Mutating a minibinder against holo-[acyl-carrier-protein] synthase

The target was holo-[acyl-carrier-protein] synthase from Deferribacter.

Target sequence: MLGCDIIEISRIKKAYLKYGEKFLDKILSNTEKKIFMEKEGSKYFYLAGRFAAKEAVVKCEDKKILSYTNIEILNSKTGKPFVKIKGVVRDDLKISISHSKDYAIAVCAKL

Starting binder sequence: SRIRIRRVTVIIRRGGVERVNVEYIVAADNDDELEDKIVDIHIKYLAQLEPGEELEMRDEDLSQ

Modelled complex:
């Protein structure tokens, strides 16, 4: 099972600038929001990457997840991304996130 | 409290052709709740947006 998503970083930035914390609260968990708040020049890359990654997870899980905040994309101490859904680590879900200047892309594979 | 009502129009275009053109009538008891509902709509269509497409959202106050 595969899921994929791509998003323009500028569209995420515009939505965040328009709605502020309301936008964050719809997309990010509390843990992820703390990480976002610590960033400076890379925070829109992070936000767009998390949006794309959560969409890829939703598509990979056949749209059974109704809320982005129930999906957490976190990094291990080695920097490797991993997925938690409703607080449960999903080792069967592999995620990869990449950025260009203008886009964030994410792929989720259920193994 | 007075009901806030907005007409929210969402248009997605690819090469000038409208792939999506929908209207929502959004009502809430206050501006904060109204904005919350509009954000939900925006996120829904950001999730559908493909590279090269343009997303336009308009809103119009219908409150009396």
């Amino acid at each position: 099972m595969l899921g994929c998503d791509i998003i323009e970083i500028s569209r995420i930035k515009k939505a965040y600038l328009k709605y502020g914390e309301k936008f964050l609260d719809k997309i990010l968990s509390n843990t992820e929001k703390k990480i976002f708040m610590e960033k400076e020049g890379s925070k829109y890359f992070y936000l767009a990457g998390r949006f794309a990654a959560k969409e890829a997870v939703v598509k990979c899980e056949d749209k059974k997840i109704l809320s982005y905040t129930n999906i957490e994309i976190l990094n291990s101490k080695t920097g490797k991304p991993f997925v938690k859904i409703k607080g449960v680590v999903r080792d069967d879900l592999k995620i990869s996130i990449s950025h260009s200047k203008d886009y964030a892309i994410a792929v989720c594979a259920k193994l | 409290s007075r009901i806030r009502i907005r007409r929210v129009t969402v248009i997605i275009r690819r090469g000038g052709v409208e792939r999506v053109n929908v209207e929502y009538i959004v009502a809430a008891d206050n501006d904060d709740e109204l904005e919350d509902k509009i954000v939900d709509i925006h996120i829904k269509y950001l999730a559908q947006l493909e590279p090269g497409e343009e997303l336009e959202m308009r809103d119009e106050d219908l409150s009396q």

All structures and outcomes here came from a structure prediction model and were not tested by experiment.

Trial 1 made three mutations in the binder's helix: Asp32Glu, Asp36Glu and Val39Met. Asp32 and Asp36 had formed salt bridges with target Lys22 and Lys26, respectively, and Val39 had rested against target Tyr19, Lys22 and Phe23. By the model, the variant was about as likely to bind as the starting design, which remained the parent, the design on which further mutations were made. Glu32 lost its bridge, Glu36 kept its own, and Met39 also reached target Lys26. Small gains and losses may have cancelled.

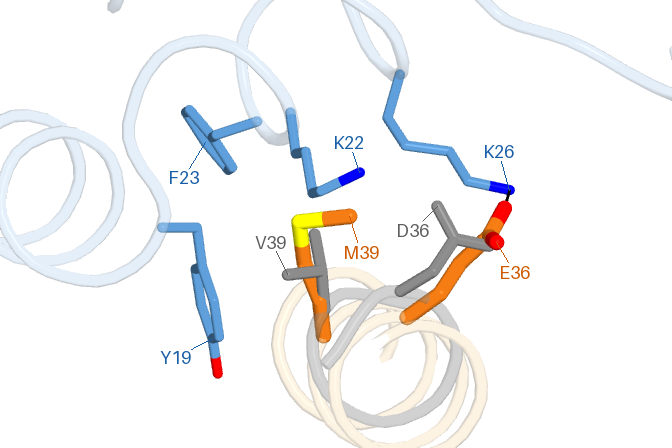
Val39Met and Asp36Glu, with old side chains in gray, new ones in orange, and target Tyr19, Lys22, Phe23 and Lys26 in blue. Throughout, dashed lines are the polar contacts of just the one model drawn; only those that persist from model to model count as bonds in the text.

Trial 2 combined Val39Leu, at the same helix position, with Leu49His, in a loop where leucine had leaned on target Arg11. The predicted chance of binding hardly moved, and the parent stayed. Leu39 added contact with target Lys26 and His49 hydrogen bonded to Arg11, but binder Glu54 lost its salt bridge to that arginine. Position 39 seemed to have room for larger hydrophobic side chains without needing them.

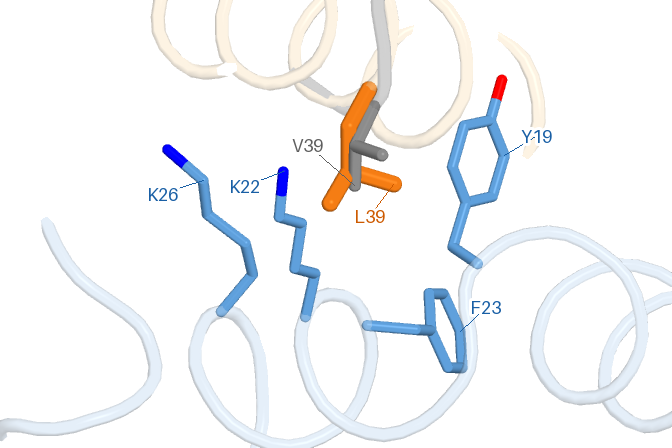
Val39Leu beside target Tyr19, Lys22, Phe23 and Lys26.

Trial 3 introduced Glu35Lys, Leu46Phe and Pro51Glu. On the helix, Glu35 had touched target Tyr19 and Lys22, and Leu46 had met target Phe23 and Phe51; the loop residue Pro51 had lain against target Ile6. The model found this variant far less likely to bind, and it was dropped. It could not be placed reliably on the target. Repulsion between lysines, crowding by the phenylalanine ring and loss of proline's rigidity were all possible causes.

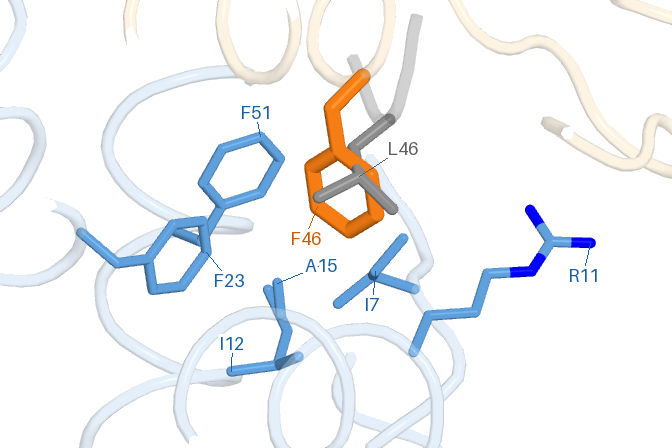
Leu46Phe among target Ile7, Arg11, Ile12, Ala15, Phe23 and Phe51.

Trial 4 paired Asp36Glu with Ala47Lys. Asp36 had bridged to target Lys26, and Ala47, late in the helix, had sat against target Glu55. Binding became far less likely in the model, so the parent was kept. No dependable structure of the complex emerged. Since Asp36Glu had been tolerated in trial 1, suspicion fell on Lys47, which may have been too long for the space despite the opposite charge nearby.

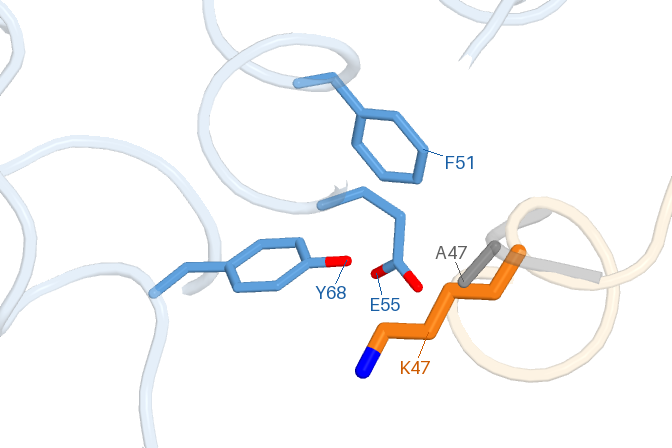
Ala47Lys with target Phe51, Glu55 and Tyr68.

Trial 5 tried two conservative helix mutations, Ile38Val and Leu46Ile. Ile38 had only grazed target Tyr19, while Leu46 had packed against target Phe23 and Phe51. The model rated binding about equally likely, and neither was adopted. Val38 settled against Tyr19, and Ile46 kept Phe51 while trading Phe23 for target Ile7. This hydrophobic patch apparently accepted either aliphatic shape.

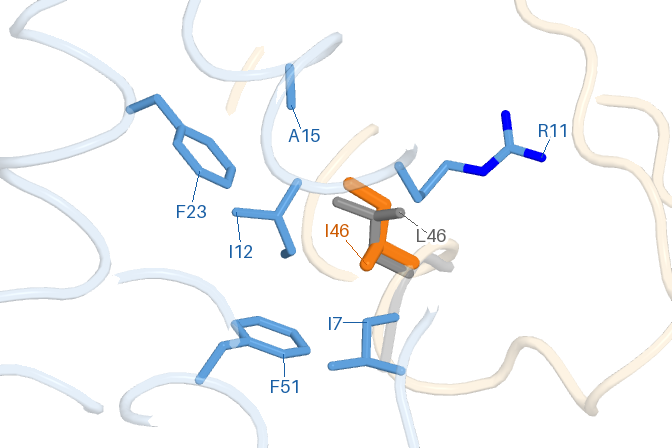
Leu46Ile among target Ile7, Arg11, Ile12, Ala15, Phe23 and Phe51.

Trial 6 brought together Arg6Lys, Asp36Ser and Leu49Val. Arg6, on the binder's first strand, had made no lasting target contact; Asp36 had paired with target Lys26, and Leu49 had touched target Arg11. This variant was more likely to bind, by the model, and became the parent with all three mutations. Ser36 hydrogen bonded to Lys26, Val49 stayed on Arg11, and Lys6 remained out of contact. Binder Glu35 gained a salt bridge to target Lys22, and binder Leu46 and Pro51 reached target Arg11 and Tyr103, respectively, although binder Asp32 lost a backbone hydrogen bond and Glu54 its salt bridge. The smaller side chains may have let the binder settle differently, but no single mutation could be credited.

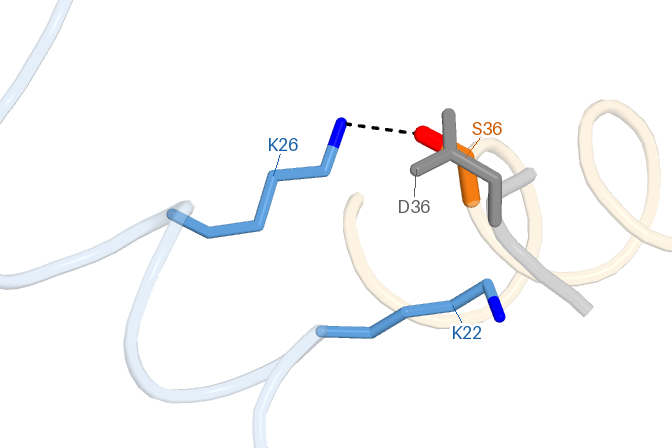
Asp36Ser beside target Lys22 and Lys26.

Trial 7 tested Ile43Tyr with Ala47Lys. Ile43 had nestled among target Phe23, Lys26, Ile27 and Tyr68, and Ala47, one helical turn on, had touched target Glu55. The predicted likelihood of binding fell sharply, and the pair was discarded. The model gave no trustworthy arrangement of the two chains. Both mutations added bulk and polarity to a closely packed face, which may have kept the helix from seating.

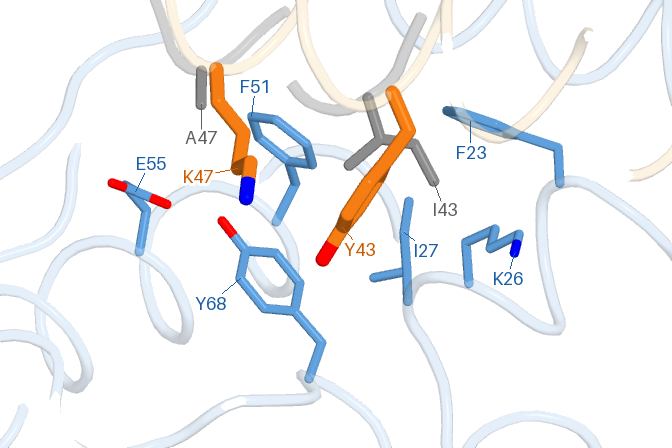
Ile43Tyr and Ala47Lys with target Phe23, Lys26, Ile27, Phe51, Glu55 and Tyr68.

Trial 8 made His42Ile and Val49Asp. His42, in the helix, had both packed against and hydrogen bonded to target Tyr19, and Val49 had rested on target Arg11. Judged far less likely to bind by the model, the variant was set aside. Its position on the target was uncertain. Isoleucine could not supply the hydrogen bond, and aspartate, although opposite in charge to arginine, may have been a poor substitute for nonpolar packing.

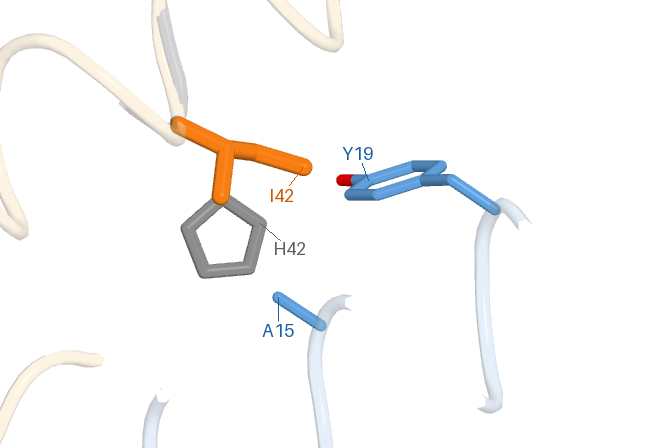
His42Ile, laid onto the parent's pose, with target Ala15 and Tyr19.

Trial 9 revisited those contacts with target Tyr19 and Arg11 through His42Val and Val49Ile, and added Ile38Arg at the fringe of Tyr19. The model saw little change in the likelihood of binding, and the parent stood. Val42 and Ile49 kept their packing, while Arg38 hydrogen bonded to Tyr19 but lay near the like charge of target Lys18. Arg38 may have replaced the histidine's bond; alternatively, that bond mattered little and Asp49 had been the trouble in trial 8.

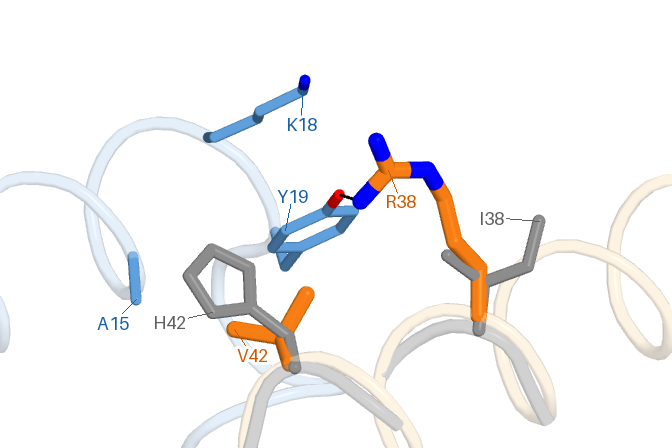
His42Val and Ile38Arg near target Ala15, Lys18 and Tyr19.

Trial 10 removed two negative charges from the helix with Glu35Ile and Asp40Gln. Glu35 had bridged to target Lys22 and touched Tyr19, and Asp40 had bridged to target Lys26. The result was less likely to bind, by the model, and was not kept. Ile35 retained only packing against Lys22, and Gln40 scarcely reached Lys26. Losing both bridges was the likely cost, though their shares could not be separated.

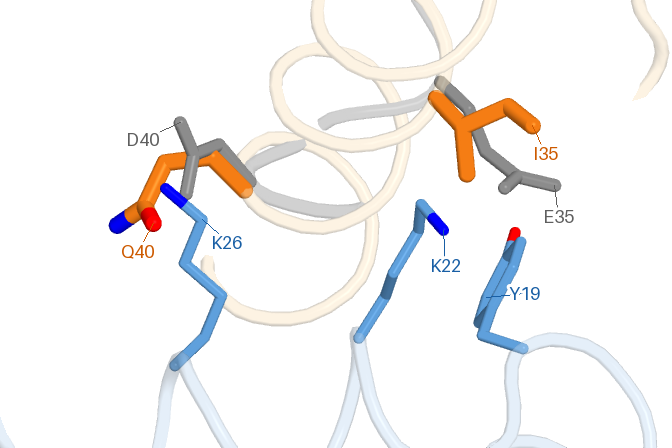
Glu35Ile and Asp40Gln with target Tyr19, Lys22 and Lys26.

Trial 11 combined Ala47Val, Glu53Arg and Leu55Val. Ala47 had touched target Glu55, the loop residue Glu53 had made a backbone hydrogen bond with target Arg11, and Leu55, on the binder's third strand, had brushed that arginine. The model put the chance of binding far below the parent's, and the mutations were rejected. Val47 added contact with target Phe51 and the backbone bond survived, but binder Ile43 left target Tyr68 and gained Phe51. Valine may have nudged the helix, or Arg53 may have been unfavorable near Arg11, but the contacts did not clearly explain so large a drop.

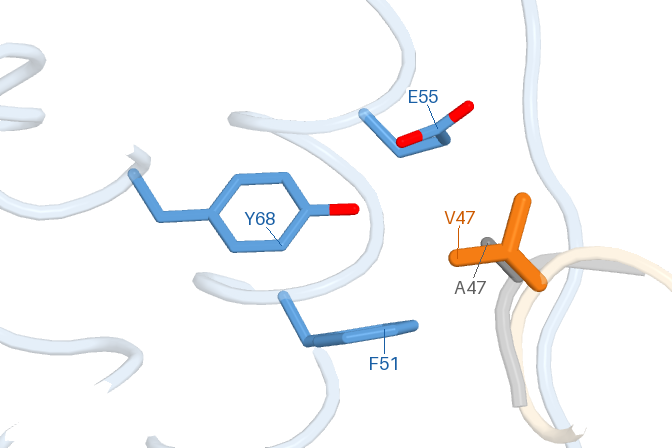
Ala47Val beside target Phe51, Glu55 and Tyr68.

Trial 12 made Glu35Asp and Leu55Ile. Glu35 had lain against target Tyr19 while pairing with Lys22, and binder Leu55 had been at the edge of target Arg11. Binding was predicted to be far less likely, leaving the parent in place. Asp35 kept the salt bridge but no longer reached Tyr19, and Ile55 remained marginal. Lost packing or aspartate's weaker helix preference may have contributed. So may the change at binder position 55, where both substitutions had now come in poorly rated variants.

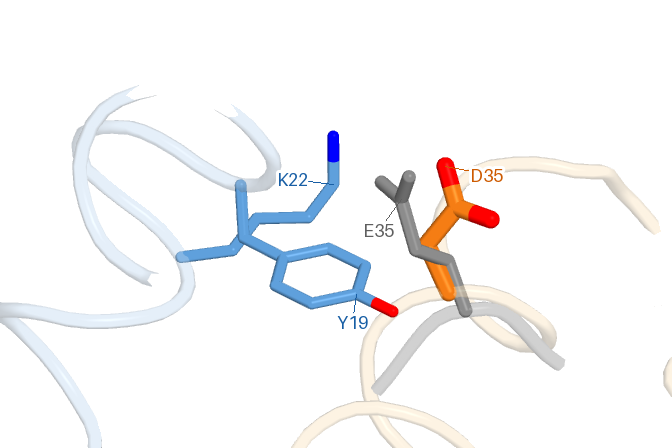
Glu35Asp with target Tyr19 and Lys22.

Trial 13 introduced Ile5Thr and Asp59Glu, on the binder's first and third strands, where neither old residue had held a steady target contact. The model found the variant more likely to bind, and it became the new parent. Thr5 stayed out of contact, whereas Glu59 formed a salt bridge with target Lys18. Glutamate's extra methylene probably brought the charge within reach, although an effect of Ile5Thr could not be excluded.

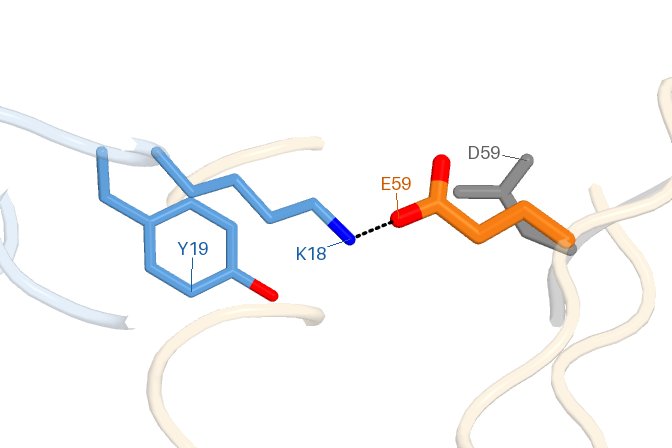
Asp59Glu near target Lys18 and Tyr19.

Trial 14 paired Ala27Ile, on the second strand and clear of the target, with Met57Leu, on the third, where methionine had skimmed target Tyr19. By the model, binding was about as likely as before, and the parent was retained. Binder Ile27 made no steady contact and Leu57 remained peripheral, which probably explained the lack of effect.

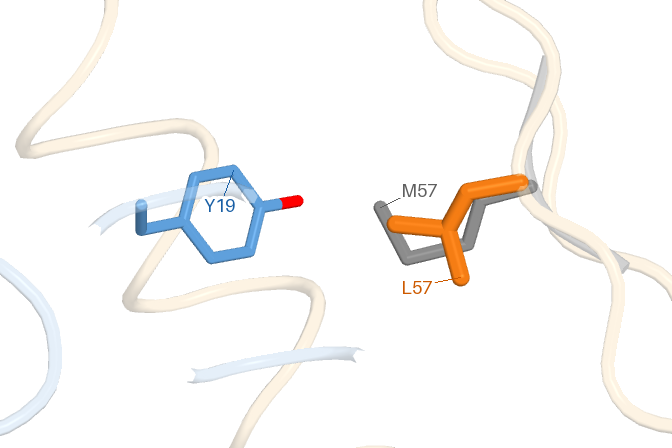
Met57Leu beside target Tyr19.

Trial 15 repeated Ala27Ile alongside two loop mutations, Arg2Asn and Glu50Arg. Of the old residues, only Glu50 had approached the target, lightly touching its Glu8 and Arg11. The predicted chance of binding was essentially unchanged, and none was carried forward. Arg50 just grazed Arg11, so even a charge reversal seemed tolerable at this loosely engaged position.

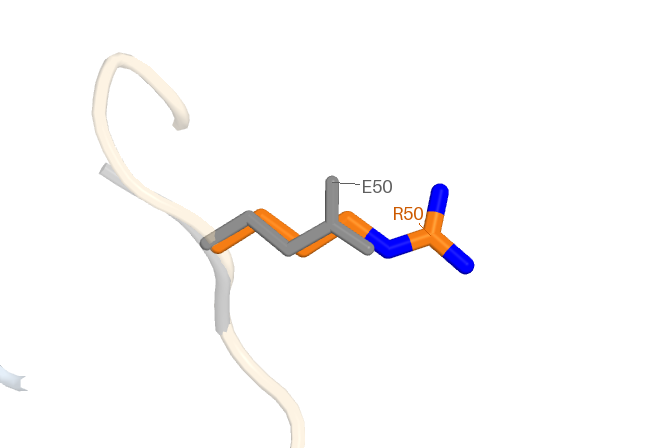
Glu50Arg, with no target residue close enough to be drawn.

Trial 16 tested His42Trp and Glu50Gln. His42 had packed and hydrogen bonded at target Tyr19, while Glu50 had made only its faint loop contacts. The model considered this design less likely to bind, and it was dropped. Trp42 spread across target Lys14, Ala15 and Tyr19 without the histidine's hydrogen bond, though binder Glu59 gained one to Tyr19; Gln50 stayed marginal. The large ring may have fitted less well despite touching more of the target.

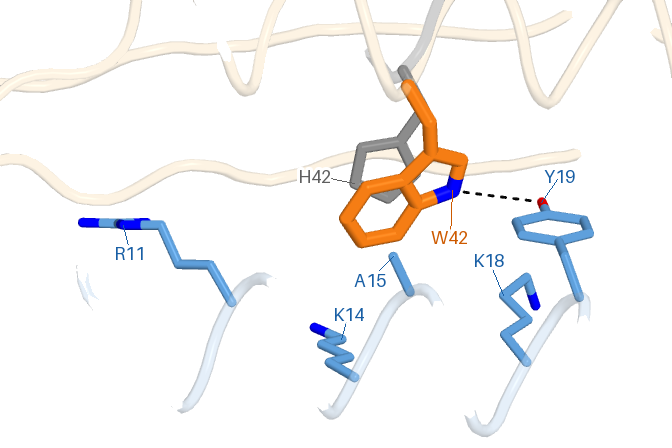
His42Trp with target Arg11, Lys14, Ala15, Lys18 and Tyr19.

Trial 17 made Asp40Leu, Leu46Tyr and Val49Tyr. Asp40 had paired with target Lys26, Leu46 had contacted target Arg11, Phe23 and Phe51, and Val49 had also lain on Arg11. The modelled likelihood of binding dropped steeply, and the parent stayed. The binder had no well-defined placement. Leucine could not form the salt bridge, and the tyrosines may have overfilled their sites. As in trial 3, an aromatic residue at position 46 was one suspect among several.

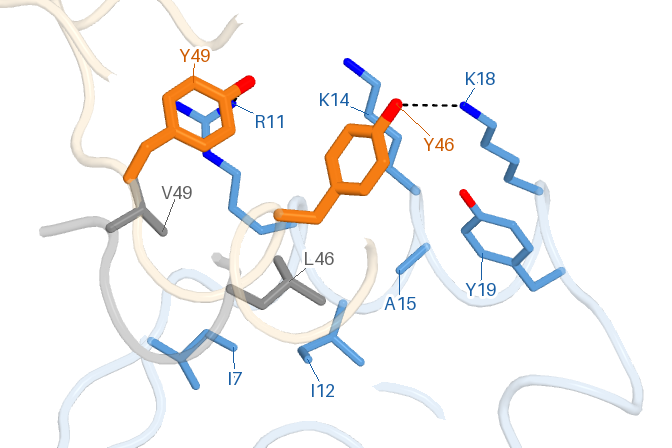
Leu46Tyr and Val49Tyr among target Ile7, Arg11, Ile12, Lys14, Ala15, Lys18 and Tyr19.

Trial 18 replaced three binder isoleucines through Ile3Arg, Ile25Val and Ile38Leu. The first two, in a loop and the second strand, had lacked steady target contacts, and Ile38 had only brushed target Tyr19. Variant and parent were about equally likely to bind in the model, so the parent was kept. The new residues were just as detached, suggesting that these positions contributed little directly.

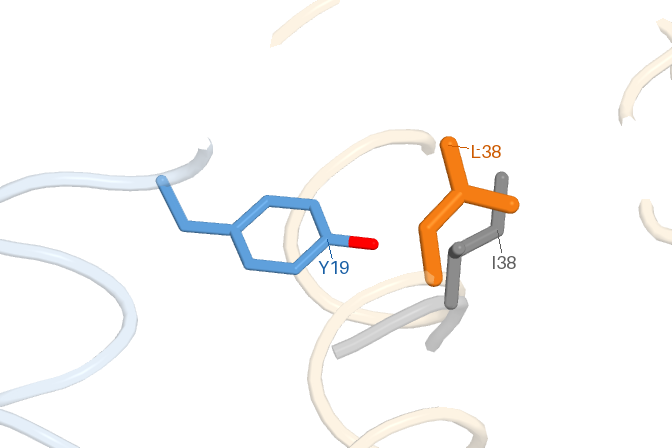
Ile38Leu beside target Tyr19.

Trial 19 changed neighboring loop residues with Val49Leu and Glu50Asp. Val49 had packed against target Arg11, and Glu50 had hovered near target Glu8 and Arg11. Binding came out less likely, by the model, and the pair was rejected. Leu49 still met Arg11, but Asp50 made no steady contact and binder Gly52 lost a backbone hydrogen bond to target Glu8. Either mutation may have altered the loop's shape.

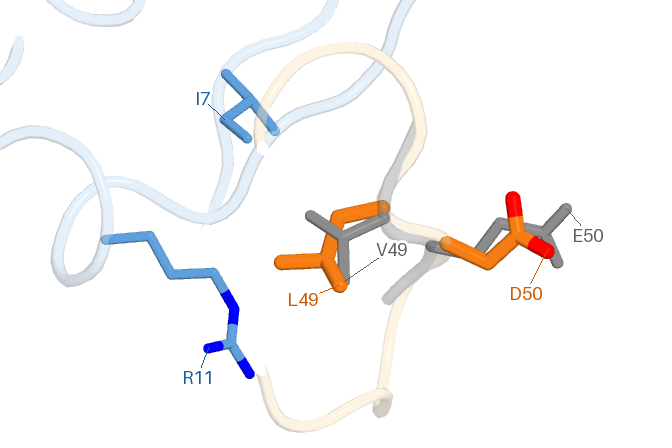
Val49Leu and Glu50Asp with target Ile7 and Arg11.

The best design overall came from trial 13 and carried Ile5Thr, Arg6Lys, Asp36Ser, Leu49Val and Asp59Glu. By the model, it was far more likely to bind than the starting design, and its interface was predicted with confidence.

Final binder sequence: SRIRTKRVTVIIRRGGVERVNVEYIVAADNDDELESKIVDIHIKYLAQVEPGEELEMREEDLSQ

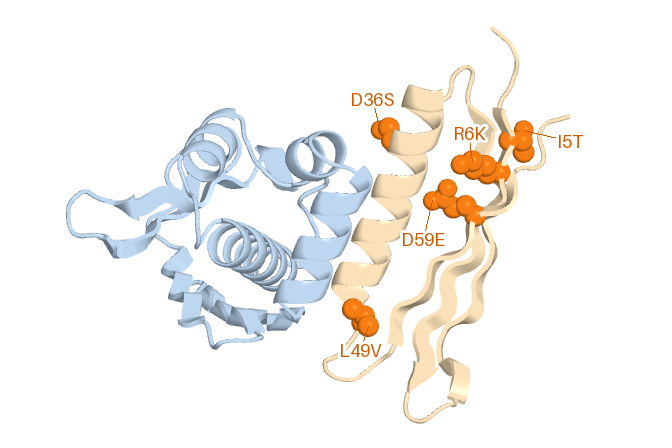
The whole final complex, with the target in pale blue, the binder in pale orange and side chains that differ from the start as orange spheres.

The predictions favored a helix presenting modestly sized nonpolar side chains. Binder Val39, Ile43 and Leu46 covered a patch that included target Tyr19, Phe23, Ile27, Phe51 and Tyr68, with the small Ala47 against target Glu55. Aliphatic exchanges were tolerated at binder positions 39 and 46. Aromatic rings at 43 or 46 and larger residues at 47 looked best avoided, although each was tried only alongside other mutations.

Around that core, the model preferred acidic partners for the target's lysines: binder Asp32 and Glu35 for Lys22, Asp40 for Lys26, and Glu59 for Lys18. Reach seemed to matter as well as charge, favoring glutamate at 35 and 59, while serine sufficed at 36. Binder His42 offered target Tyr19 both packing and a hydrogen bond. In the binder's loop, the favored arrangement had a compact hydrophobic residue at 49 against target Arg11, Pro51 against target Ile6 and Tyr103, and backbone hydrogen bonds from Gly52 and Glu53 to target Glu8 and Arg11. Variants that removed the acids at 35 and 40, replaced binder Leu55 or lost the Gly52 bond were all predicted to be less likely to bind.